Student: The target is a TubC N-terminal docking domain-containing protein from Bacillaceae, or possibly one domain of it. The site lies mainly on its strands and loops, and the binder is an antibody Fv.

Target sequence: MIRALLKEIEGLGCAVTREGDMLKLHDPRLLTNMHRNRLKESKVDILELLEQEVEARRKGWLVYPYREAYEMRVGKNNIVYIFAEANGTYIVWRGTWRHKAYPIKDKTIIQGVSFAVAFEKANNYVRWFKNY

Starting binder: VH: DVQLQESGPSLVKPSQTLSLTCSVTGDSAENFFNSWIRKFPGNRLEYMGFVDEDGETGYNPSLKSRISITRDTSKNQYYLDLNSVTTEDTATYYCANDGQIYWGQGTLVTVSA VL: DIVLTQSPATLSVTPGNSVSLSCRASQSIRPLLHWYQQKSHESPRLLIKYGIILESGIPSRFSGSGSGTDFTLSINSVETEDFGMYFCQQASNEHLTFGGGTKLEIK

In silico complex, binder last:
Amino acid sequence: MIRALLKEIEGLGCAVTREGDMLKLHDPRLLTNMHRNRLKESKVDILELLEQEVEARRKGWLVYPYREAYEMRVGKNNIVYIFAEANGTYIVWRGTWRHKAYPIKDKTIIQGVSFAVAFEKANNYVRWFKNY
Amino acid sequence: DVQLQESGPSLVKPSQTLSLTCSVTGDSAENFFNSWIRKFPGNRLEYMGFVDEDGETGYNPSLKSRISITRDTSKNQYYLDLNSVTTEDTATYYCANDGQIYWGQGTLVTVSA
Amino acid sequence: DIVLTQSPATLSVTPGNSVSLSCRASQSIRPLLHWYQQKSHESPRLLIKYGIILESGIPSRFSGSGSGTDFTLSINSVETEDFGMYFCQQASNEHLTFGGGTKLEIK
Repeated sequence: MIRALLKEIEGLGCAVTREGDMLKLHDPRLLTNMHRNRLKESKVDILELLEQEVEARRKGWLVYPYREAYEMRVGKNNIVYIFAEANGTYIVWRGTWRHKAYPIKDKTIIQGVSFAVAFEKANNYVRWFKNY
Repeated sequence: DVQLQESGPSLVKPSQTLSLTCSVTGDSAENFFNSWIRKFPGNRLEYMGFVDEDGETGYNPSLKSRISITRDTSKNQYYLDLNSVTTEDTATYYCANDGQIYWGQGTLVTVSA
Repeated sequence: DIVLTQSPATLSVTPGNSVSLSCRASQSIRPLLHWYQQKSHESPRLLIKYGIILESGIPSRFSGSGSGTDFTLSINSVETEDFGMYFCQQASNEHLTFGGGTKLEIK
């Protein structure tokens, strides 16, 4: 899994960023040859994942470490999440809190889909909420 | 940077009321969400209840007839009262914020004759 | 009431090996499950919120996964400081509940 690889590498203090069609490694002193070979083998998929992160940030989403979740706060008490599943699919879920112990409303908007589908659905929900 | 500190008696007799105070200090201590959790011997945790920033409470249904959680926002203090205790209420009592990110250090309360 | 069943009750592991801890809910609670660690003589600390999000300062060897009713906490390459109790907690309704815990101990 490329997300698991990046998590391991980033956990060693090495940031991985996209520069055009190339990966840029920041502070790679603790990386092994195995890490470097796996990065090379998965370069295209890693570049796609990093571009997804860039686009999410451009649209105002908070991207959690290791790209495991994306968060958008909408209004006072509503939060939309995109969660990355271990099987490579995504869930879009939203909650509404009056207090912080448990949500008074929640809904799974979509699940078992690609990032592109999840991101489109999540942003459509956010746009609907903001135009309200 | 919020700090929580539990205080109160360490020994309570059966049938009495167990009363504890959670003192909250640091940034954003006022209008604080406060919850209580206890840990029994044998490492079982039980969420007891909360009082939120608006003064609304929610209690564990199994405790609802005996529990009261209140606050004094002028002192940034939050109070747990548990009535009619038995030896089964012996536990370490913790206060915590929303999401249970910040916990107090815990206070052991023994209920014994 | 939502019951969380953690298994195994005790898990013995040699440092350097990987482990997975199970939490099963009696009904769907996704994503409203959180994981806590409690070492001897310490207060619990939040490890993972919403089943997957690592709390700030938690090492990357920890991960959460799961869907609906079945949740897993994984520790890749266990370190000696990881031994202790692990609890799951659900927060989907007013009766917030914890699992019975898994004790992670040195083999």

Tutor: Binder residues carry H: or L: for the heavy or light chain, and target residues have no prefix. Numbering runs sequentially along each chain. All structures and outcomes here come from computation rather than laboratory measurement. Each design is compared with the baseline, the best one so far.

Student: What happens with L:Pro31Leu and L:Leu96Thr?

Tutor: The pair is predicted to be strongly deleterious. In CDR-L1, leucine keeps proline's packing against Phe83 and Trp93, but neighbouring L:Arg30 leaves Glu85 and Ile91 for a salt bridge with Asp106. In CDR-L3, the smaller, polar threonine loses Ala101. Either disturbance could matter.

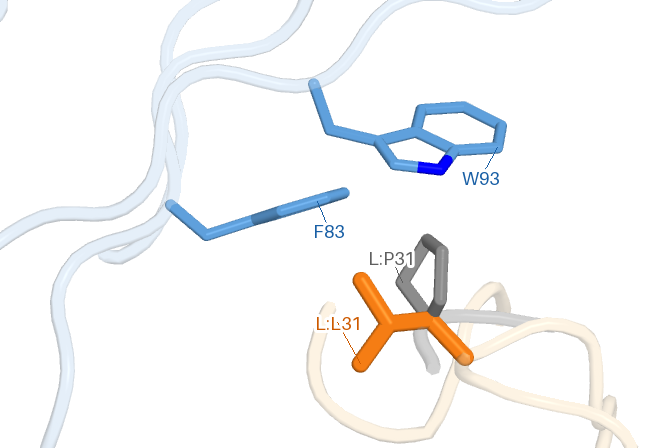
L:Pro31Leu beside Phe83 and Trp93, with the old side chain gray, the new one orange and target residues blue. Only one of the repeated predictions is pictured each time, with dashes for its possible hydrogen bonds; the text follows the consensus of the predictions, so the two can differ.

Student: And H:Glu56Trp with L:Arg30Asn?

Tutor: This is predicted to be beneficial, and both substitutions enter the baseline. The CDR-H2 tryptophan grazes Arg98 and His99, where glutamate has no stable contact. Asparagine gives up arginine's Glu85 salt bridge and only brushes Ile91, Trp93, Asp106 and Thr108. Such light contacts do not explain the gain.

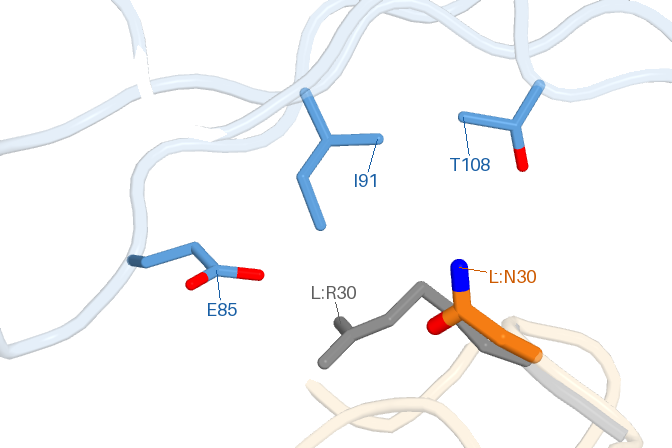
L:Arg30Asn with Glu85, Ile91 and Thr108.

Student: What about H:Phe50Leu with L:Glu94Arg?

Tutor: That combination is predicted to be deleterious. In CDR-H2, leucine retains His99 but loses Ala101, perhaps because it covers less of the target loop than a ring does. The CDR-L3 arginine rests against Tyr102 as glutamate does. Elsewhere, H:Phe33 loses Lys100 and L:Lys49 loses Tyr64.

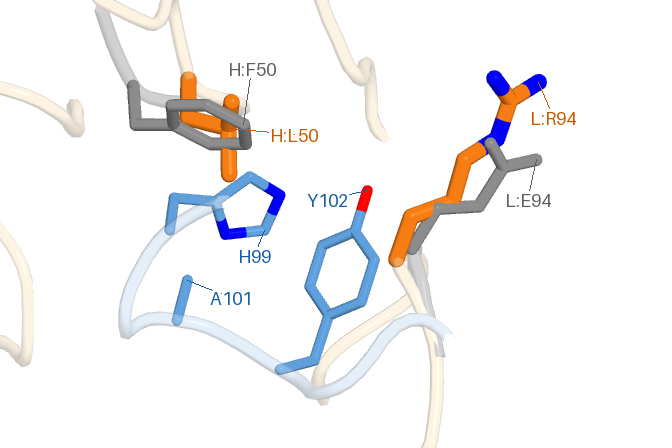
H:Phe50Leu and L:Glu94Arg with His99, Ala101 and Tyr102.

Student: How do H:Phe50Ser and L:Lys49Pro fare?

Tutor: They are predicted to be strongly deleterious. Little serine loses phenylalanine's packing against both His99 and Ala101, while proline in the light framework loses lysine's contact with Tyr64. Two patches are uncovered at once, so this design alone cannot separate their effects.

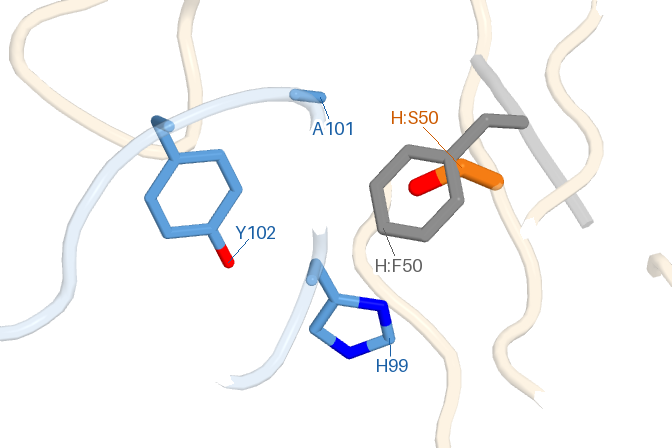
H:Phe50Ser with His99, Ala101 and Tyr102.

Student: What of H:Asp52Leu with L:Asn30Asp?

Tutor: The change is predicted to be deleterious. In CDR-H2, leucine settles against His99, where aspartate only skims it and Arg98. L:Asp30 keeps just the faint Trp93 contact, and its negative charge may be unwelcome near Asp106.

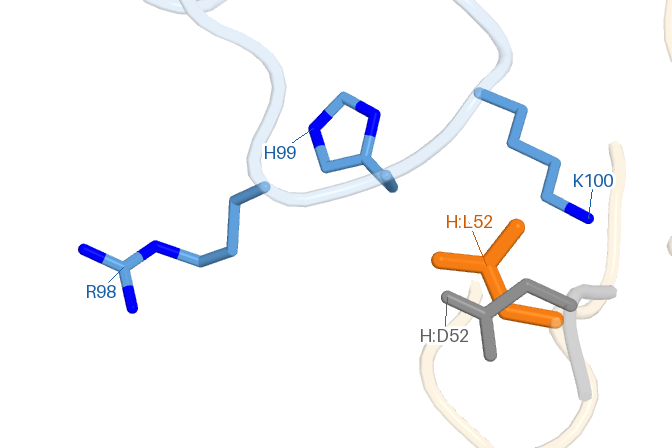
H:Asp52Leu with Arg98, His99 and Lys100.

Student: And L:Leu54Trp with L:Asn93Glu?

Tutor: Together they are predicted to be strongly deleterious. The CDR-L2 tryptophan adds Lys7 and Glu68 to leucine's Tyr66 contact, but L:Ser60 loses Lys7, which may reflect crowding. In CDR-L3, glutamate grazes Tyr102 like asparagine, adding a charge with no evident partner on the target.

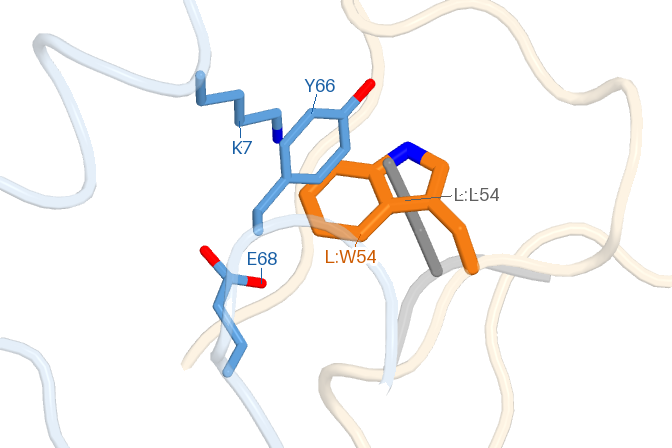
L:Leu54Trp with Lys7, Tyr66 and Glu68.

Student: What do L:Pro31Asp and L:Leu32Trp do?

Tutor: They are predicted to be strongly deleterious. In the baseline, proline lies against Phe83 and Trp93, and leucine against Trp93 and Pro103. The altered binder cannot be placed reliably, so its contacts are unknown. Plausibly, this nonpolar patch resists the charge, the bulk or both.

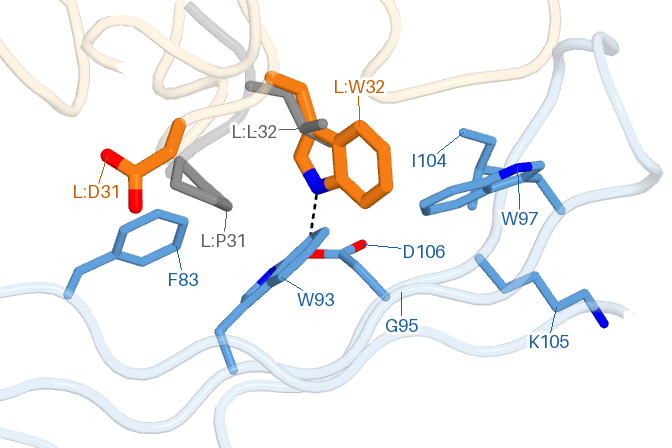
L:Pro31Asp and L:Leu32Trp with target residues including Phe83, Trp93, Trp97 and Asp106.

Student: How about L:Pro31Met with L:Ile52Arg?

Tutor: This pair is predicted to be beneficial, and both carry forward. Flexible, nonpolar methionine keeps Phe83 and Trp93 and also reaches Ile91. In CDR-L2, arginine keeps isoleucine's Phe83 packing and trades Glu68 for a Glu85 salt bridge and a hydrogen bond to the Ala84 backbone. L:Asn30 also gains a hydrogen bond to Asp106, and L:Tyr50 meets Trp93. Either substitution could drive the gain.

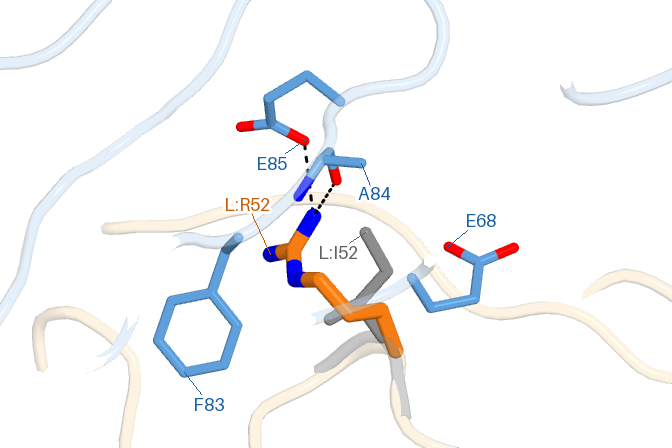
L:Ile52Arg with Glu68, Phe83, Ala84 and Glu85.

Student: On that baseline, what about H:Phe32Asp and L:Leu32Asn?

Tutor: They are predicted to be neutral, so the baseline stands. Neither residue at the CDR-H1 position makes steady contact. L:Asn32 preserves leucine's packing against Trp93 and Pro103 and adds a hydrogen bond to Asp106, which may only repay the cost of removing water from a polar group.

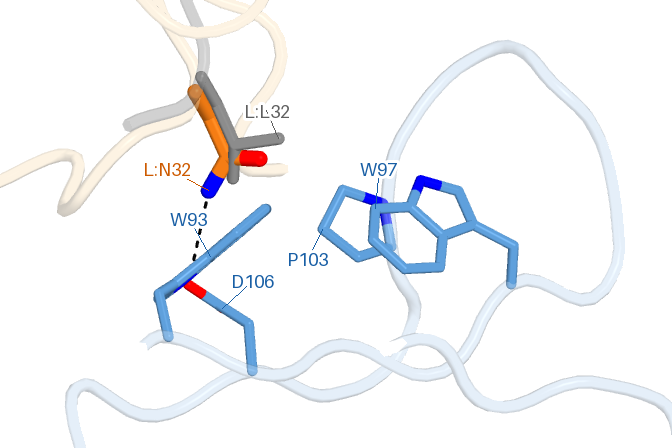
L:Leu32Asn with Trp93, Trp97, Pro103 and Asp106.

Student: And H:Phe33Glu with L:Arg52Val?

Tutor: This too is predicted to be neutral and is not kept. In CDR-H1, packing shifts from Lys100 and Ala101 to His99 and Lys100, and glutamate hydrogen-bonds to the backbone of Lys100 and Ala101. Valine retains Phe83 but loses arginine's polar bonds, while L:Leu54 and L:Gly66 gain backbone hydrogen bonds to Glu68 and Glu85, respectively. Gains and losses may cancel.

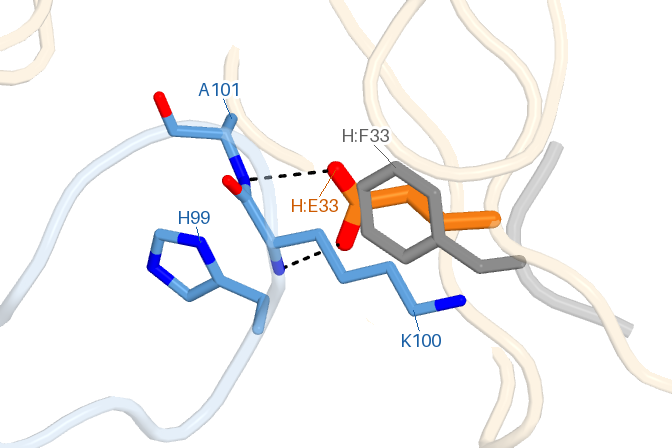
H:Phe33Glu with His99, Lys100 and Ala101.

Student: What if H:Asp52Leu accompanies L:Asn30Arg?

Tutor: That is predicted to be deleterious. Leucine lies against His99, as aspartate now does. Arginine replaces the hydrogen bond to Asp106 with packing and a salt bridge, but L:Arg52 loses its bond to Ala84. Both designs containing H:Asp52Leu fall behind, which casts suspicion on it without isolating it.

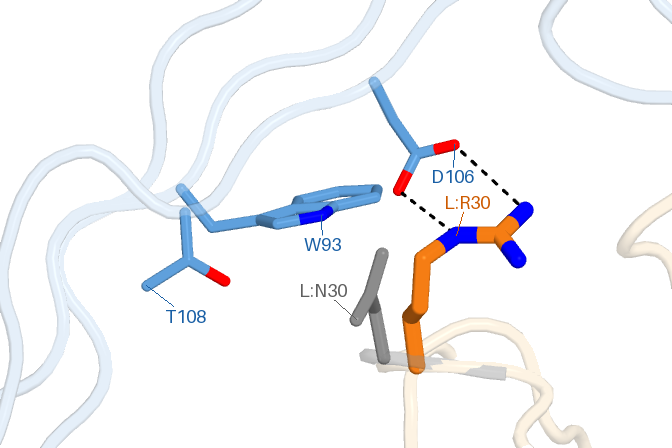
L:Asn30Arg with Trp93, Asp106 and Thr108.

Student: How do H:Asp98Glu and L:Leu32Met compare with the baseline?

Tutor: They are predicted to be deleterious. In CDR-H3, glutamate keeps aspartate's Lys100 salt bridge and adds packing there. Methionine adds Trp97 to Trp93 and Pro103. H:Glu53 and H:Trp56 gain packing against Lys100 and His99, respectively, while H:Asp52 loses His99. These mostly richer contacts leave the decline unexplained.

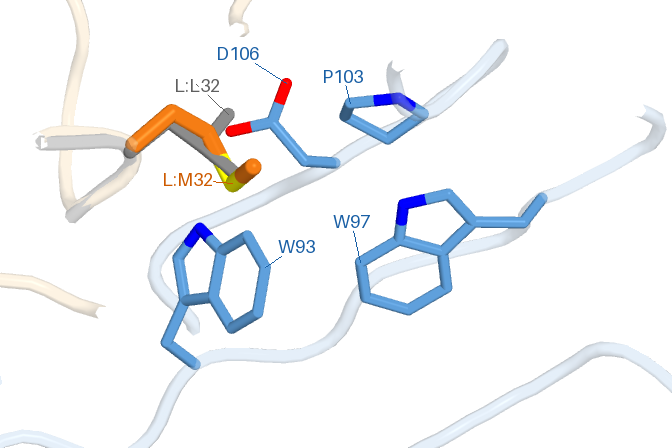
L:Leu32Met with Trp93, Trp97, Pro103 and Asp106.

Student: What about L:Asn93Lys with L:Leu96Tyr?

Tutor: This CDR-L3 pair is predicted to be strongly deleterious. Lysine loses asparagine's faint Tyr102 contact. Tyrosine presses against Tyr102, where leucine only brushes it and Ala101. Meanwhile H:Phe33 loses Lys100, H:Phe50 loses Ala101 and L:Glu94 loses Tyr102, so the larger ring may unseat this target loop.

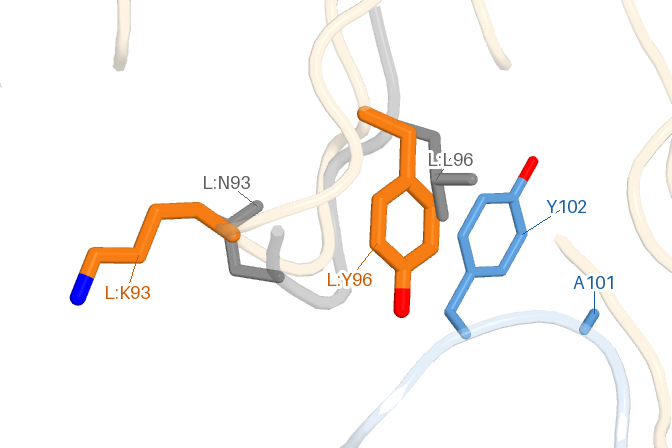
L:Asn93Lys and L:Leu96Tyr with Ala101 and Tyr102.

Student: And H:Asp98Glu with L:Glu94Leu?

Tutor: The combination is predicted to be deleterious. H:Glu98 again adds packing to the Lys100 salt bridge, and leucine takes over the Tyr102 contact. No lost contact accounts for this, though two setbacks with H:Asp98Glu suggest that the shorter acid fits better.

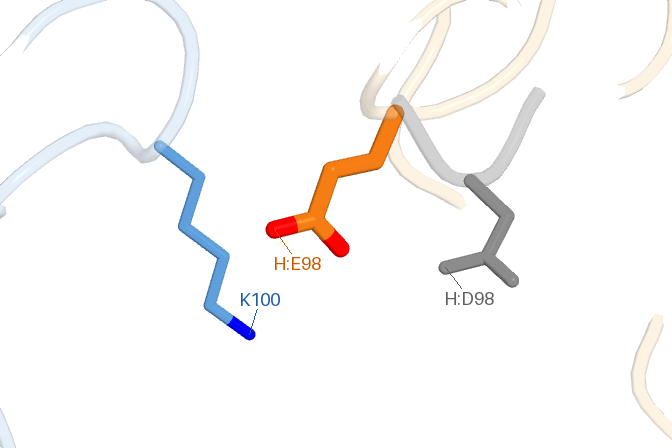
H:Asp98Glu with Lys100.

Student: What comes of L:Met31Phe with L:Arg52Val?

Tutor: They are predicted to be strongly deleterious. Phenylalanine keeps Phe83 and Ile91 but loses Trp93, as does L:Tyr50. Valine touches Glu68 and Phe83 without arginine's polar bonds. Elsewhere, H:Asp52 trades His99 for an Arg98 salt bridge, and L:Ser60 loses Lys7. Since L:Arg52Val also appears in a neutral design, the rigid ring may be the problem, although H:Phe33Glu could be compensating there.

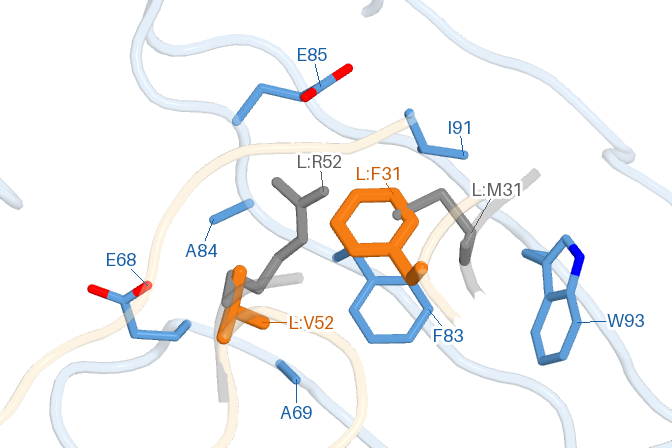
L:Met31Phe and L:Arg52Val with target residues including Glu68, Phe83, Glu85, Ile91 and Trp93.

Student: And H:Gly99Ser with L:Lys49Pro?

Tutor: This is predicted to be neutral, leaving the baseline unchanged. In CDR-H3, serine skims Lys100 just as glycine does. Proline again loses Tyr64, so that contact seems dispensable. This points to H:Phe50Ser as the likelier cause of the earlier large drop, though the baselines differ.

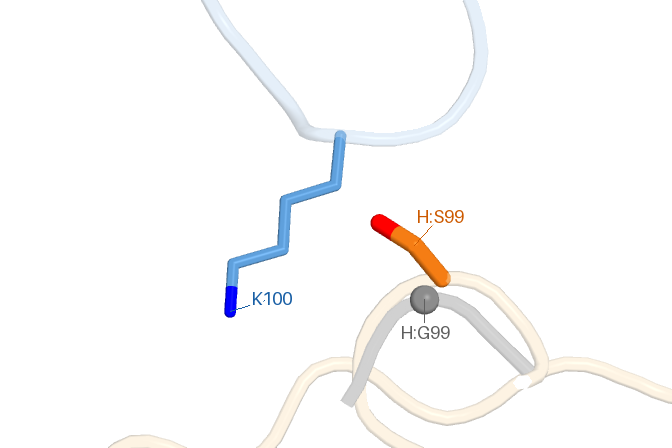
H:Gly99Ser with Lys100.

Student: Which design is best overall?

Tutor: The one carrying H:Glu56Trp, L:Arg30Asn, L:Pro31Met and L:Ile52Arg. Together these are predicted to be beneficial relative to the start, and the interface is modelled with confidence.

Its sequence: VH: DVQLQESGPSLVKPSQTLSLTCSVTGDSAENFFNSWIRKFPGNRLEYMGFVDEDGWTGYNPSLKSRISITRDTSKNQYYLDLNSVTTEDTATYYCANDGQIYWGQGTLVTVSA VL: DIVLTQSPATLSVTPGNSVSLSCRASQSINMLLHWYQQKSHESPRLLIKYGRILESGIPSRFSGSGSGTDFTLSINSVETEDFGMYFCQQASNEHLTFGGGTKLEIK

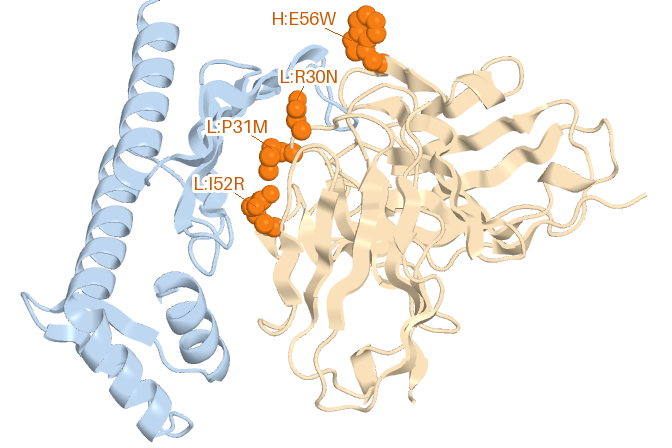
The whole final complex, with the target pale blue, the binder pale orange and side chains that differ from the start as orange spheres.

Student: So what does this target want from a binder?

Tutor: The predictions favor nonpolar cover for its aromatic strand surface, around Tyr81, Phe83 and Trp93, from L:Met31, L:Leu32, L:Tyr50 and L:Ile53, although asparagine seems tolerated at L:32. At the rim they favor polar partners: L:Arg52 for Ala84 and Glu85, and L:Asn30 for Asp106. Framework residues L:Ser60 and L:Phe62 add contact with Lys7.

For the loop from His99 to Tyr102, they favor an aromatic ring at H:50, a short acid at H:98 to pair with Lys100, and keeping H:Asp52 and L:Glu94. H:33 appears able to serve through either packing or hydrogen bonds to the target backbone.

Because the substitutions come in pairs, single-position lessons remain inferences. With that caution, the predictions argue against shrinking H:Phe50, placing an acid or an aromatic ring at L:31, putting tryptophan at L:32 or L:54, charging L:93, or replacing L:Leu96 with threonine or tyrosine. They favor added contacts that leave the neighbouring ones in place.